Researcher: The target is a ComF family protein from Endozoicomonas: MVKYQSRLELIRPMASSLAEVLMDYYLDDQWPEIMLPVPLHRKRLRERGYDQTLLLTKALKKLLNTQDLNIDQQLIKRIIHSAPQQSLDANARQKNIRNAFILNRKPEWKHVALVDDVVTTGATVSEITRLLKKGGVERVDIWSIARTPEA

The starting nanobody, numbered sequentially along its chain, is: QLQLQESGPGLVKPSETLSLTCTVSGGSSSIGSKTWGWIRQPPGKGLEWIGHIYGGEITKYNPSLENRVTISVDTSKNQFSLKLSSVTAADTAVYYCAREGRSDPWIIVFSYRGQGTLVTVSS

Backbone model:
Amino acid sequence: MVKYQSRLELIRPMASSLAEVLMDYYLDDQWPEIMLPVPLHRKRLRERGYDQTLLLTKALKKLLNTQDLNIDQQLIKRIIHSAPQQSLDANARQKNIRNAFILNRKPEWKHVALVDDVVTTGATVSEITRLLKKGGVERVDIWSIARTPEA
Amino acid sequence: QLQLQESGPGLVKPSETLSLTCTVSGGSSSIGSKTWGWIRQPPGKGLEWIGHIYGGEITKYNPSLENRVTISVDTSKNQFSLKLSSVTAADTAVYYCAREGRSDPWIIVFSYRGQGTLVTVSS
């Protein structure tokens, strides 16, 4: 996959489509205070050479500029546990995803948008949402690009 | 602004039907013109989408649950409801109602509001 071509050519159409849905969604609802991109796995970043979720979030900020939405990249950290190398059970490591994230501080917002740019099983979003709510966030809105598994 | 509140019994016996209601208030338009969904989170597990209703009539359910799930709307009370039949301990979870974004197969927009409501399935 060509890194920069995948980065630019895919992001613009996806961001535009998502922005249109968001503008409609919030016509009679309150906008979030902040956008929180889901942190990309460090291994995936090395393989791709770019952070597609962050690029999507930055594109959304430009497209939604009338809403004055900022991006916070520091609250949510992805942690890779240093498991012993003798672990060959990839399934057991995947089932430990619930310890893959922490919050660096108590969230200062009550209503946040969590931005994710990939098809998810829901596990990542649910774990981050759990952490945010435990930290005092009252409303977490999910903004994601996904292709349905069935289609 | 738009507010959603779950209500219903916190304890349900095995084999019975779990029944929850979401009351919608504060919005500018009819509940029947939007998409409303139910999501649950079992203790210590990930979120599981249960299903949604669009236009007050059109339903779509998680295939793993679809034979036990009914979602309906009562427009006169600004409420939508979940019924999950034949429950077991595996159905113990925090349940959330949510408003979903428009129906677009590759765009996902919805919100988790409040703390949800815990339903325990126990003898």

Modeller: Every structure and effect on binding described here comes from computation rather than experiment.

Researcher: What does S111H in the binder's CDR3 do?

Modeller: It is predicted to be severely damaging. The serine hydrogen-bonds to target Y25, whereas with histidine the binder cannot be placed reliably. The ring may be too bulky for this site, though there are no new contacts to judge by. The starting design remains the current lead.

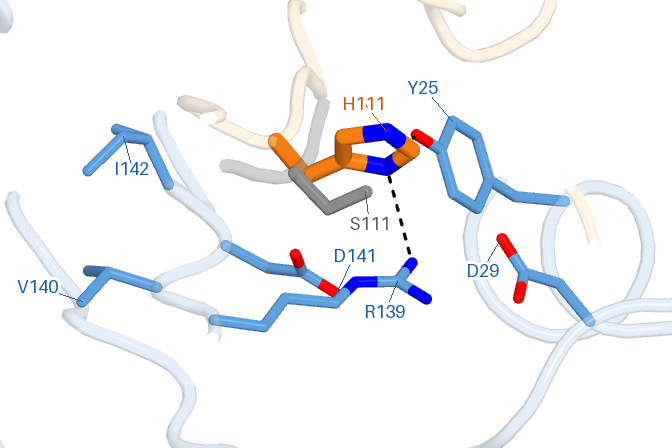
Binder mutation S111H near target Y25, R139 and D141, with the old side chain gray, the new one orange and target residues blue. The close-ups each come from a single predicted structure, whose polar contacts are dashed; the text goes by what most predictions agree on, which may be fewer bonds.

Researcher: How about P105S with I108M, also in CDR3?

Modeller: The pair is predicted to be tolerated, with no real gain, so it is not kept. Binder residue 105 only grazes target A146 and R147 as either proline or serine. Binder M108 retains the backbone hydrogen bond with target S144 but loses isoleucine's packing against A146.

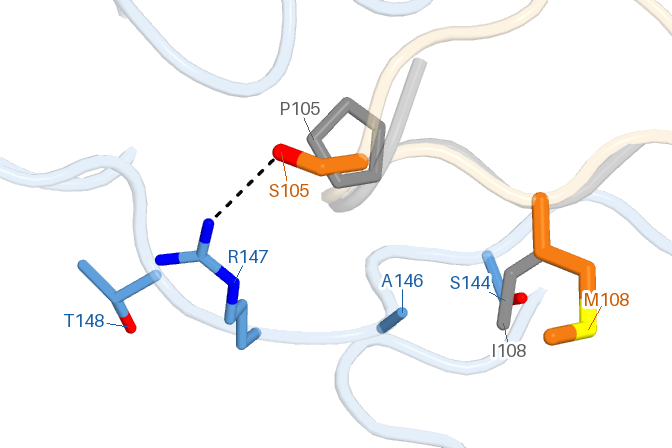
Binder mutations P105S and I108M beside target S144, A146 and R147.

Researcher: And R102Y together with S111R?

Modeller: That design is predicted to be highly damaging. In the current lead, binder R102 forms a salt bridge with target E20 and rests against V21, while binder S111 bonds to target Y25. No dependable arrangement emerges for the mutant, and neither mutation can be blamed separately.

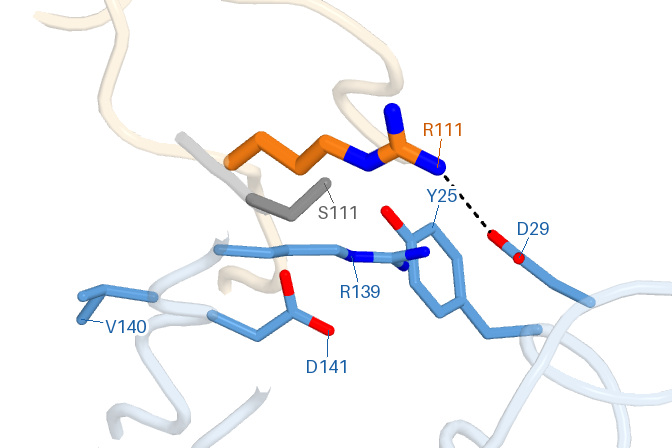
Binder mutation S111R among target Y25, D29, R139 and D141.

Researcher: What happens with G101W and I107T?

Modeller: They are predicted to be damaging. Binder G101 hardly reaches target Y25, and tryptophan adds packing against target V21 and D24. Binder I107 lies against S17, L18 and V21 on a target helix, and threonine loses S17. A smaller, more polar side chain may suit that largely hydrophobic patch less well, but the tryptophan could also be responsible.

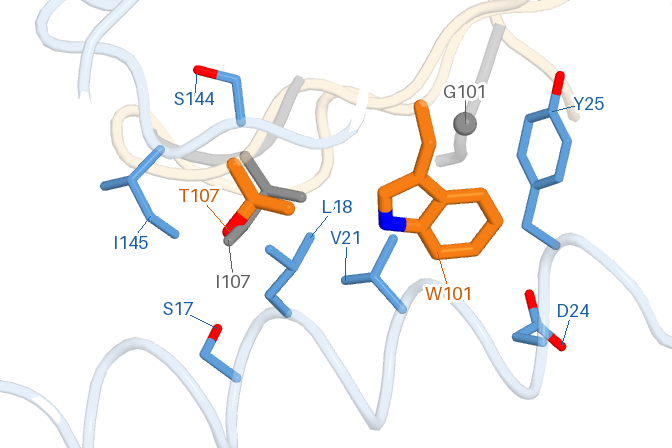
Binder mutations G101W and I107T with target S17, L18, V21 and D24.

Researcher: What about R99Y plus Y112D, at opposite ends of CDR3?

Modeller: The predicted effect is strongly damaging. Binder R99 hydrogen-bonds with target Y25 and forms a salt bridge with D28. Tyrosine gives these up, though it packs against target V21 and Y25 and bonds to D24. Binder D112 trades packing against target T129 and I142 for a salt bridge with K133. The binder also shifts, and its K34 loses a salt bridge with target D28. The new charge pair apparently cannot repay these losses.

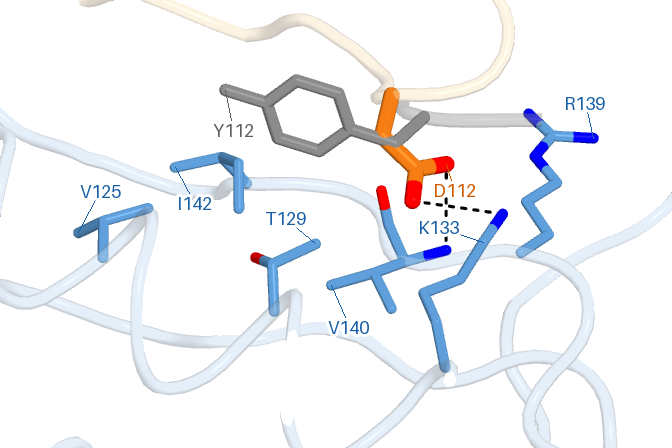
Binder mutation Y112D near target T129, K133, V140 and I142.

Researcher: What does P105E do?

Modeller: It is predicted to be neutral, and the current lead stands. Proline skims target A146 and R147, and glutamate likewise only skims A146 and T148, suggesting a peripheral position. Binder S111 loses its hydrogen bond to target Y25 at no evident cost.

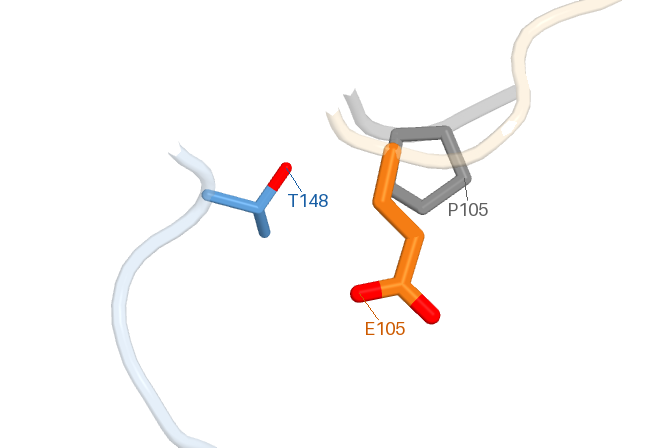
Binder mutation P105E beside target T148.

Researcher: How does I108M fare with Y112E?

Modeller: This combination is predicted to be damaging. Binder M108 preserves the contacts with target S144 and A146. Binder E112, however, loses tyrosine's packing and the backbone hydrogen bonds to target K133 and V140. That points to the glutamate, perhaps because a carboxylate is a poor substitute for a nonpolar packing surface.

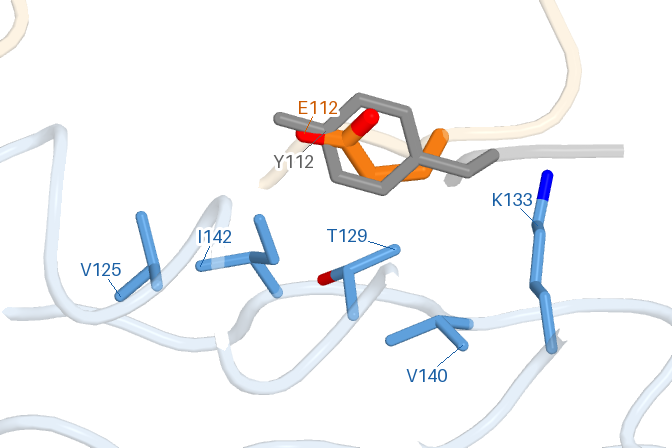
Binder mutation Y112E with target T129, K133, V140 and I142.

Researcher: And E100V with F110K, both in CDR3?

Modeller: Together they are predicted to be very damaging. Binder E100 has little contact with target Y25, but binder F110 both pairs its backbone with target I142 and packs against it. The mutant has no trustworthy placement. Putting a charge against that hydrophobic strand residue is a plausible cause, though this design does not separate the mutations.

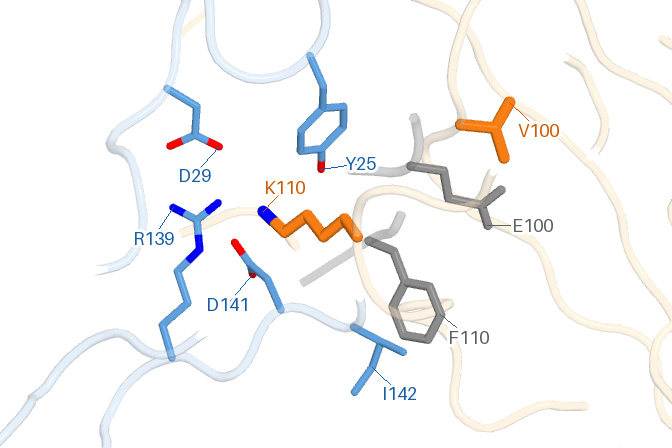
Binder mutations F110K and E100V near target Y25, D141 and I142.

Researcher: What about I108M by itself?

Modeller: Alone, it is predicted to be advantageous, and this design becomes the current lead. The backbone bond with target S144 persists, while side-chain packing moves from target A146 to R147. Neighbouring binder V109 also gains packing against target W143. The longer, flexible methionine may let this stretch settle more closely, although the gain did not appear alongside P105S.

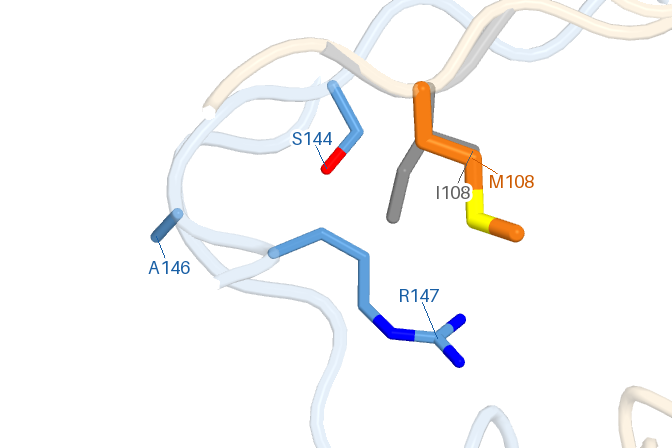
Binder mutation I108M beside target S144, A146 and R147.

Researcher: What do G101F and R102K do on that background?

Modeller: They are predicted to be severely damaging. Binder F101 packs against target V21 and Y25, which glycine only brushed. But binder K102 holds no stable contact, giving up arginine's salt bridge with target E20 and its packing against V21. Binder R99 also loses a backbone bond to target Y25, and binder V109 comes away from target V21 and W143. A large ring at 101 may disturb the loop, though the lysine could share the blame.

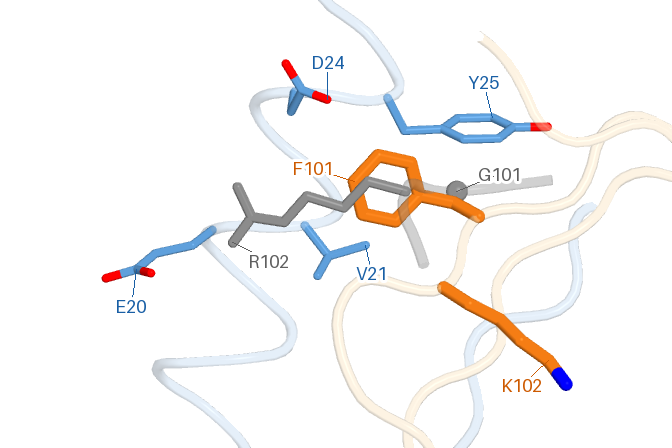
Binder mutations G101F and R102K with target E20, V21, D24 and Y25.

Researcher: How about E100V with Y112I?

Modeller: This pair is predicted to be advantageous, and both join I108M in the current lead. Binder residue 100 still scarcely meets target Y25. Binder I112 keeps the backbone bond with target V140 and packs against K133, where tyrosine lay against T129 and V140. New hydrogen bonds run from the backbones of binder L2 and S28 to target D28, and from binder L47 to target S126, although binder R102 lets go of target E20 and V21. The smaller side chain at 112 may allow the framework and CDR1 to approach, but the valine could contribute too.

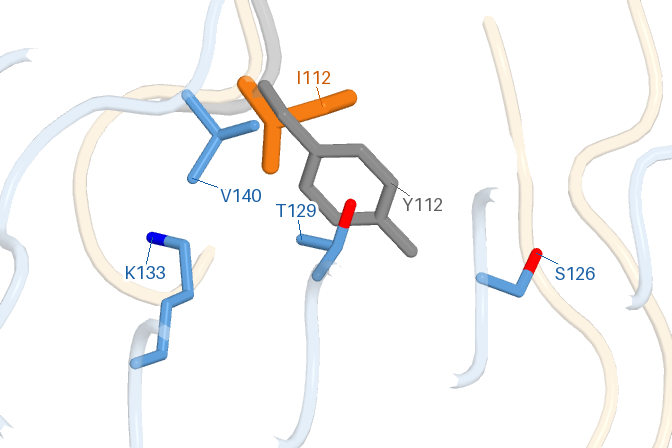
Binder mutation Y112I near target S126, T129, K133 and V140.

Researcher: What does S111H do in this current lead?

Modeller: It is again predicted to be highly damaging. Here the serine hydrogen-bonds to target Y25, R139 and D141. Histidine loses the D141 bond and presses against R139 and D141. The recently gained backbone bonds from binder L2, S28 and L47 disappear, while binder Q41 gains a bond to target S126. This polar site seems to have room only for a small side chain.

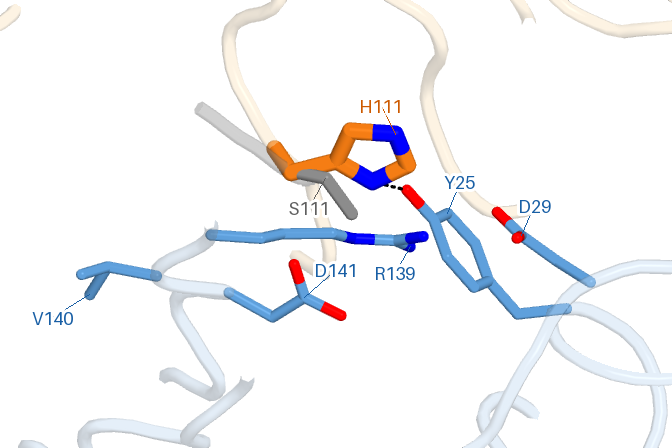
Binder mutation S111H among target Y25, D29, R139 and D141.

Researcher: And I112Y, restoring the tyrosine?

Modeller: The reversal is predicted to be strongly damaging. Tyrosine bonds to target S126 and packs against T129 and I142 instead of K133. Yet binder L2 and L47 lose their bonds with target D28 and S126, and binder R99 loses a salt bridge with target D24. Because V100 stays, this isolates isoleucine's value on this background, which probably lies in the contacts it permits elsewhere.

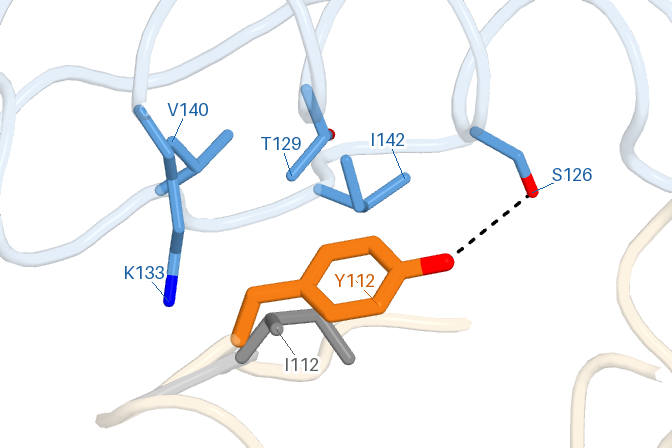
Binder mutation I112Y with target S126, T129, K133 and I142.

Researcher: What about K34R in CDR1 with W106Y in CDR3?

Modeller: The design is predicted to be advantageous and becomes the current lead. Binder R34 keeps lysine's salt bridge with target D28 and adds both a salt bridge with D24 and a bond to its backbone, as binder R99 gives up D24. Arginine's broad charged group seems suited to spanning these acids. Binder Y106 retains tryptophan's backbone bond with target A146 and adds packing there. Binder S29 also gains a backbone bond to target D28, and binder L47 packs against target T121. Either mutation, or both, may account for the gain.

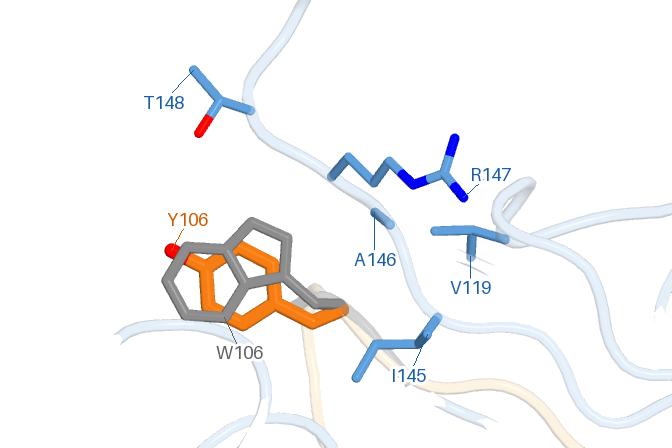
Binder mutation W106Y beside target V119, I145, A146 and R147.

Researcher: What happens with Y106F?

Modeller: It is predicted to be tolerated without benefit, so tyrosine stays. Phenylalanine makes the same backbone bond and packing with target A146, suggesting that the hydroxyl matters little. Binder I107 loses its packing against target I145.

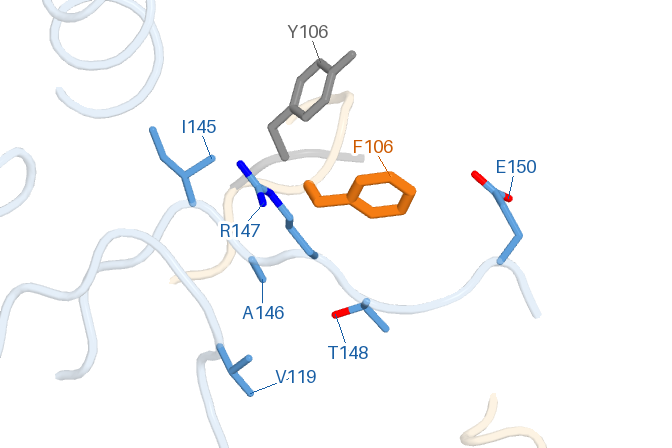
Binder mutation Y106F near target V119, I145, A146 and E150.

Researcher: Which design is best overall?

Modeller: The one carrying K34R, E100V, W106Y, I108M and Y112I, which has a confidently modelled interface and is predicted to bind far better than the start: QLQLQESGPGLVKPSETLSLTCTVSGGSSSIGSRTWGWIRQPPGKGLEWIGHIYGGEITKYNPSLENRVTISVDTSKNQFSLKLSSVTAADTAVYYCARVGRSDPYIMVFSIRGQGTLVTVSS

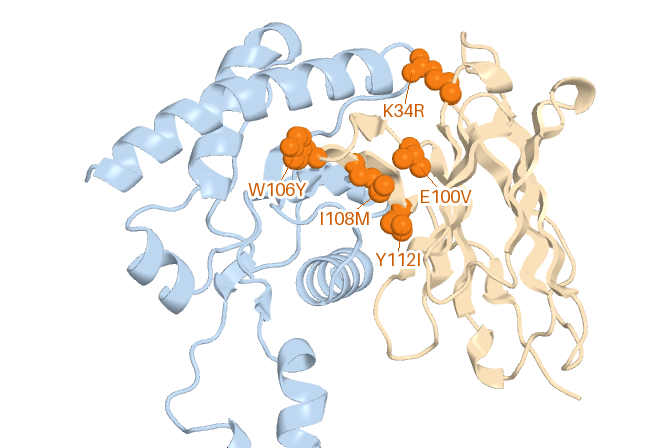
The whole final complex, with the target pale blue, the binder pale orange and side chains that differ from the start as orange spheres.

Researcher: What does this target want from a binder?

Modeller: The predictions favor a CDR3 running alongside a target strand, with the backbones of binder residues 106, 108, 110 and 112 bonded to target A146, S144, I142 and V140. The preferred side chains are tyrosine or phenylalanine at 106, methionine at 108, phenylalanine at 110 and isoleucine at 112. Between them, hydrophobic binder I107 and V109 cover the target helix from S17 to Y25, and small, polar S111 fits among target Y25, R139 and D141. Binder arginines at 34, 99 and 113 meet the target's acidic D24, D28 and D29, supported by framework and CDR1 backbone bonds.

The predictions disfavor bulk at binder position 111. Judging from paired mutations only, they also argue against acids at 112, lysine at 110, threonine at 107, large rings at 101 and replacing R99.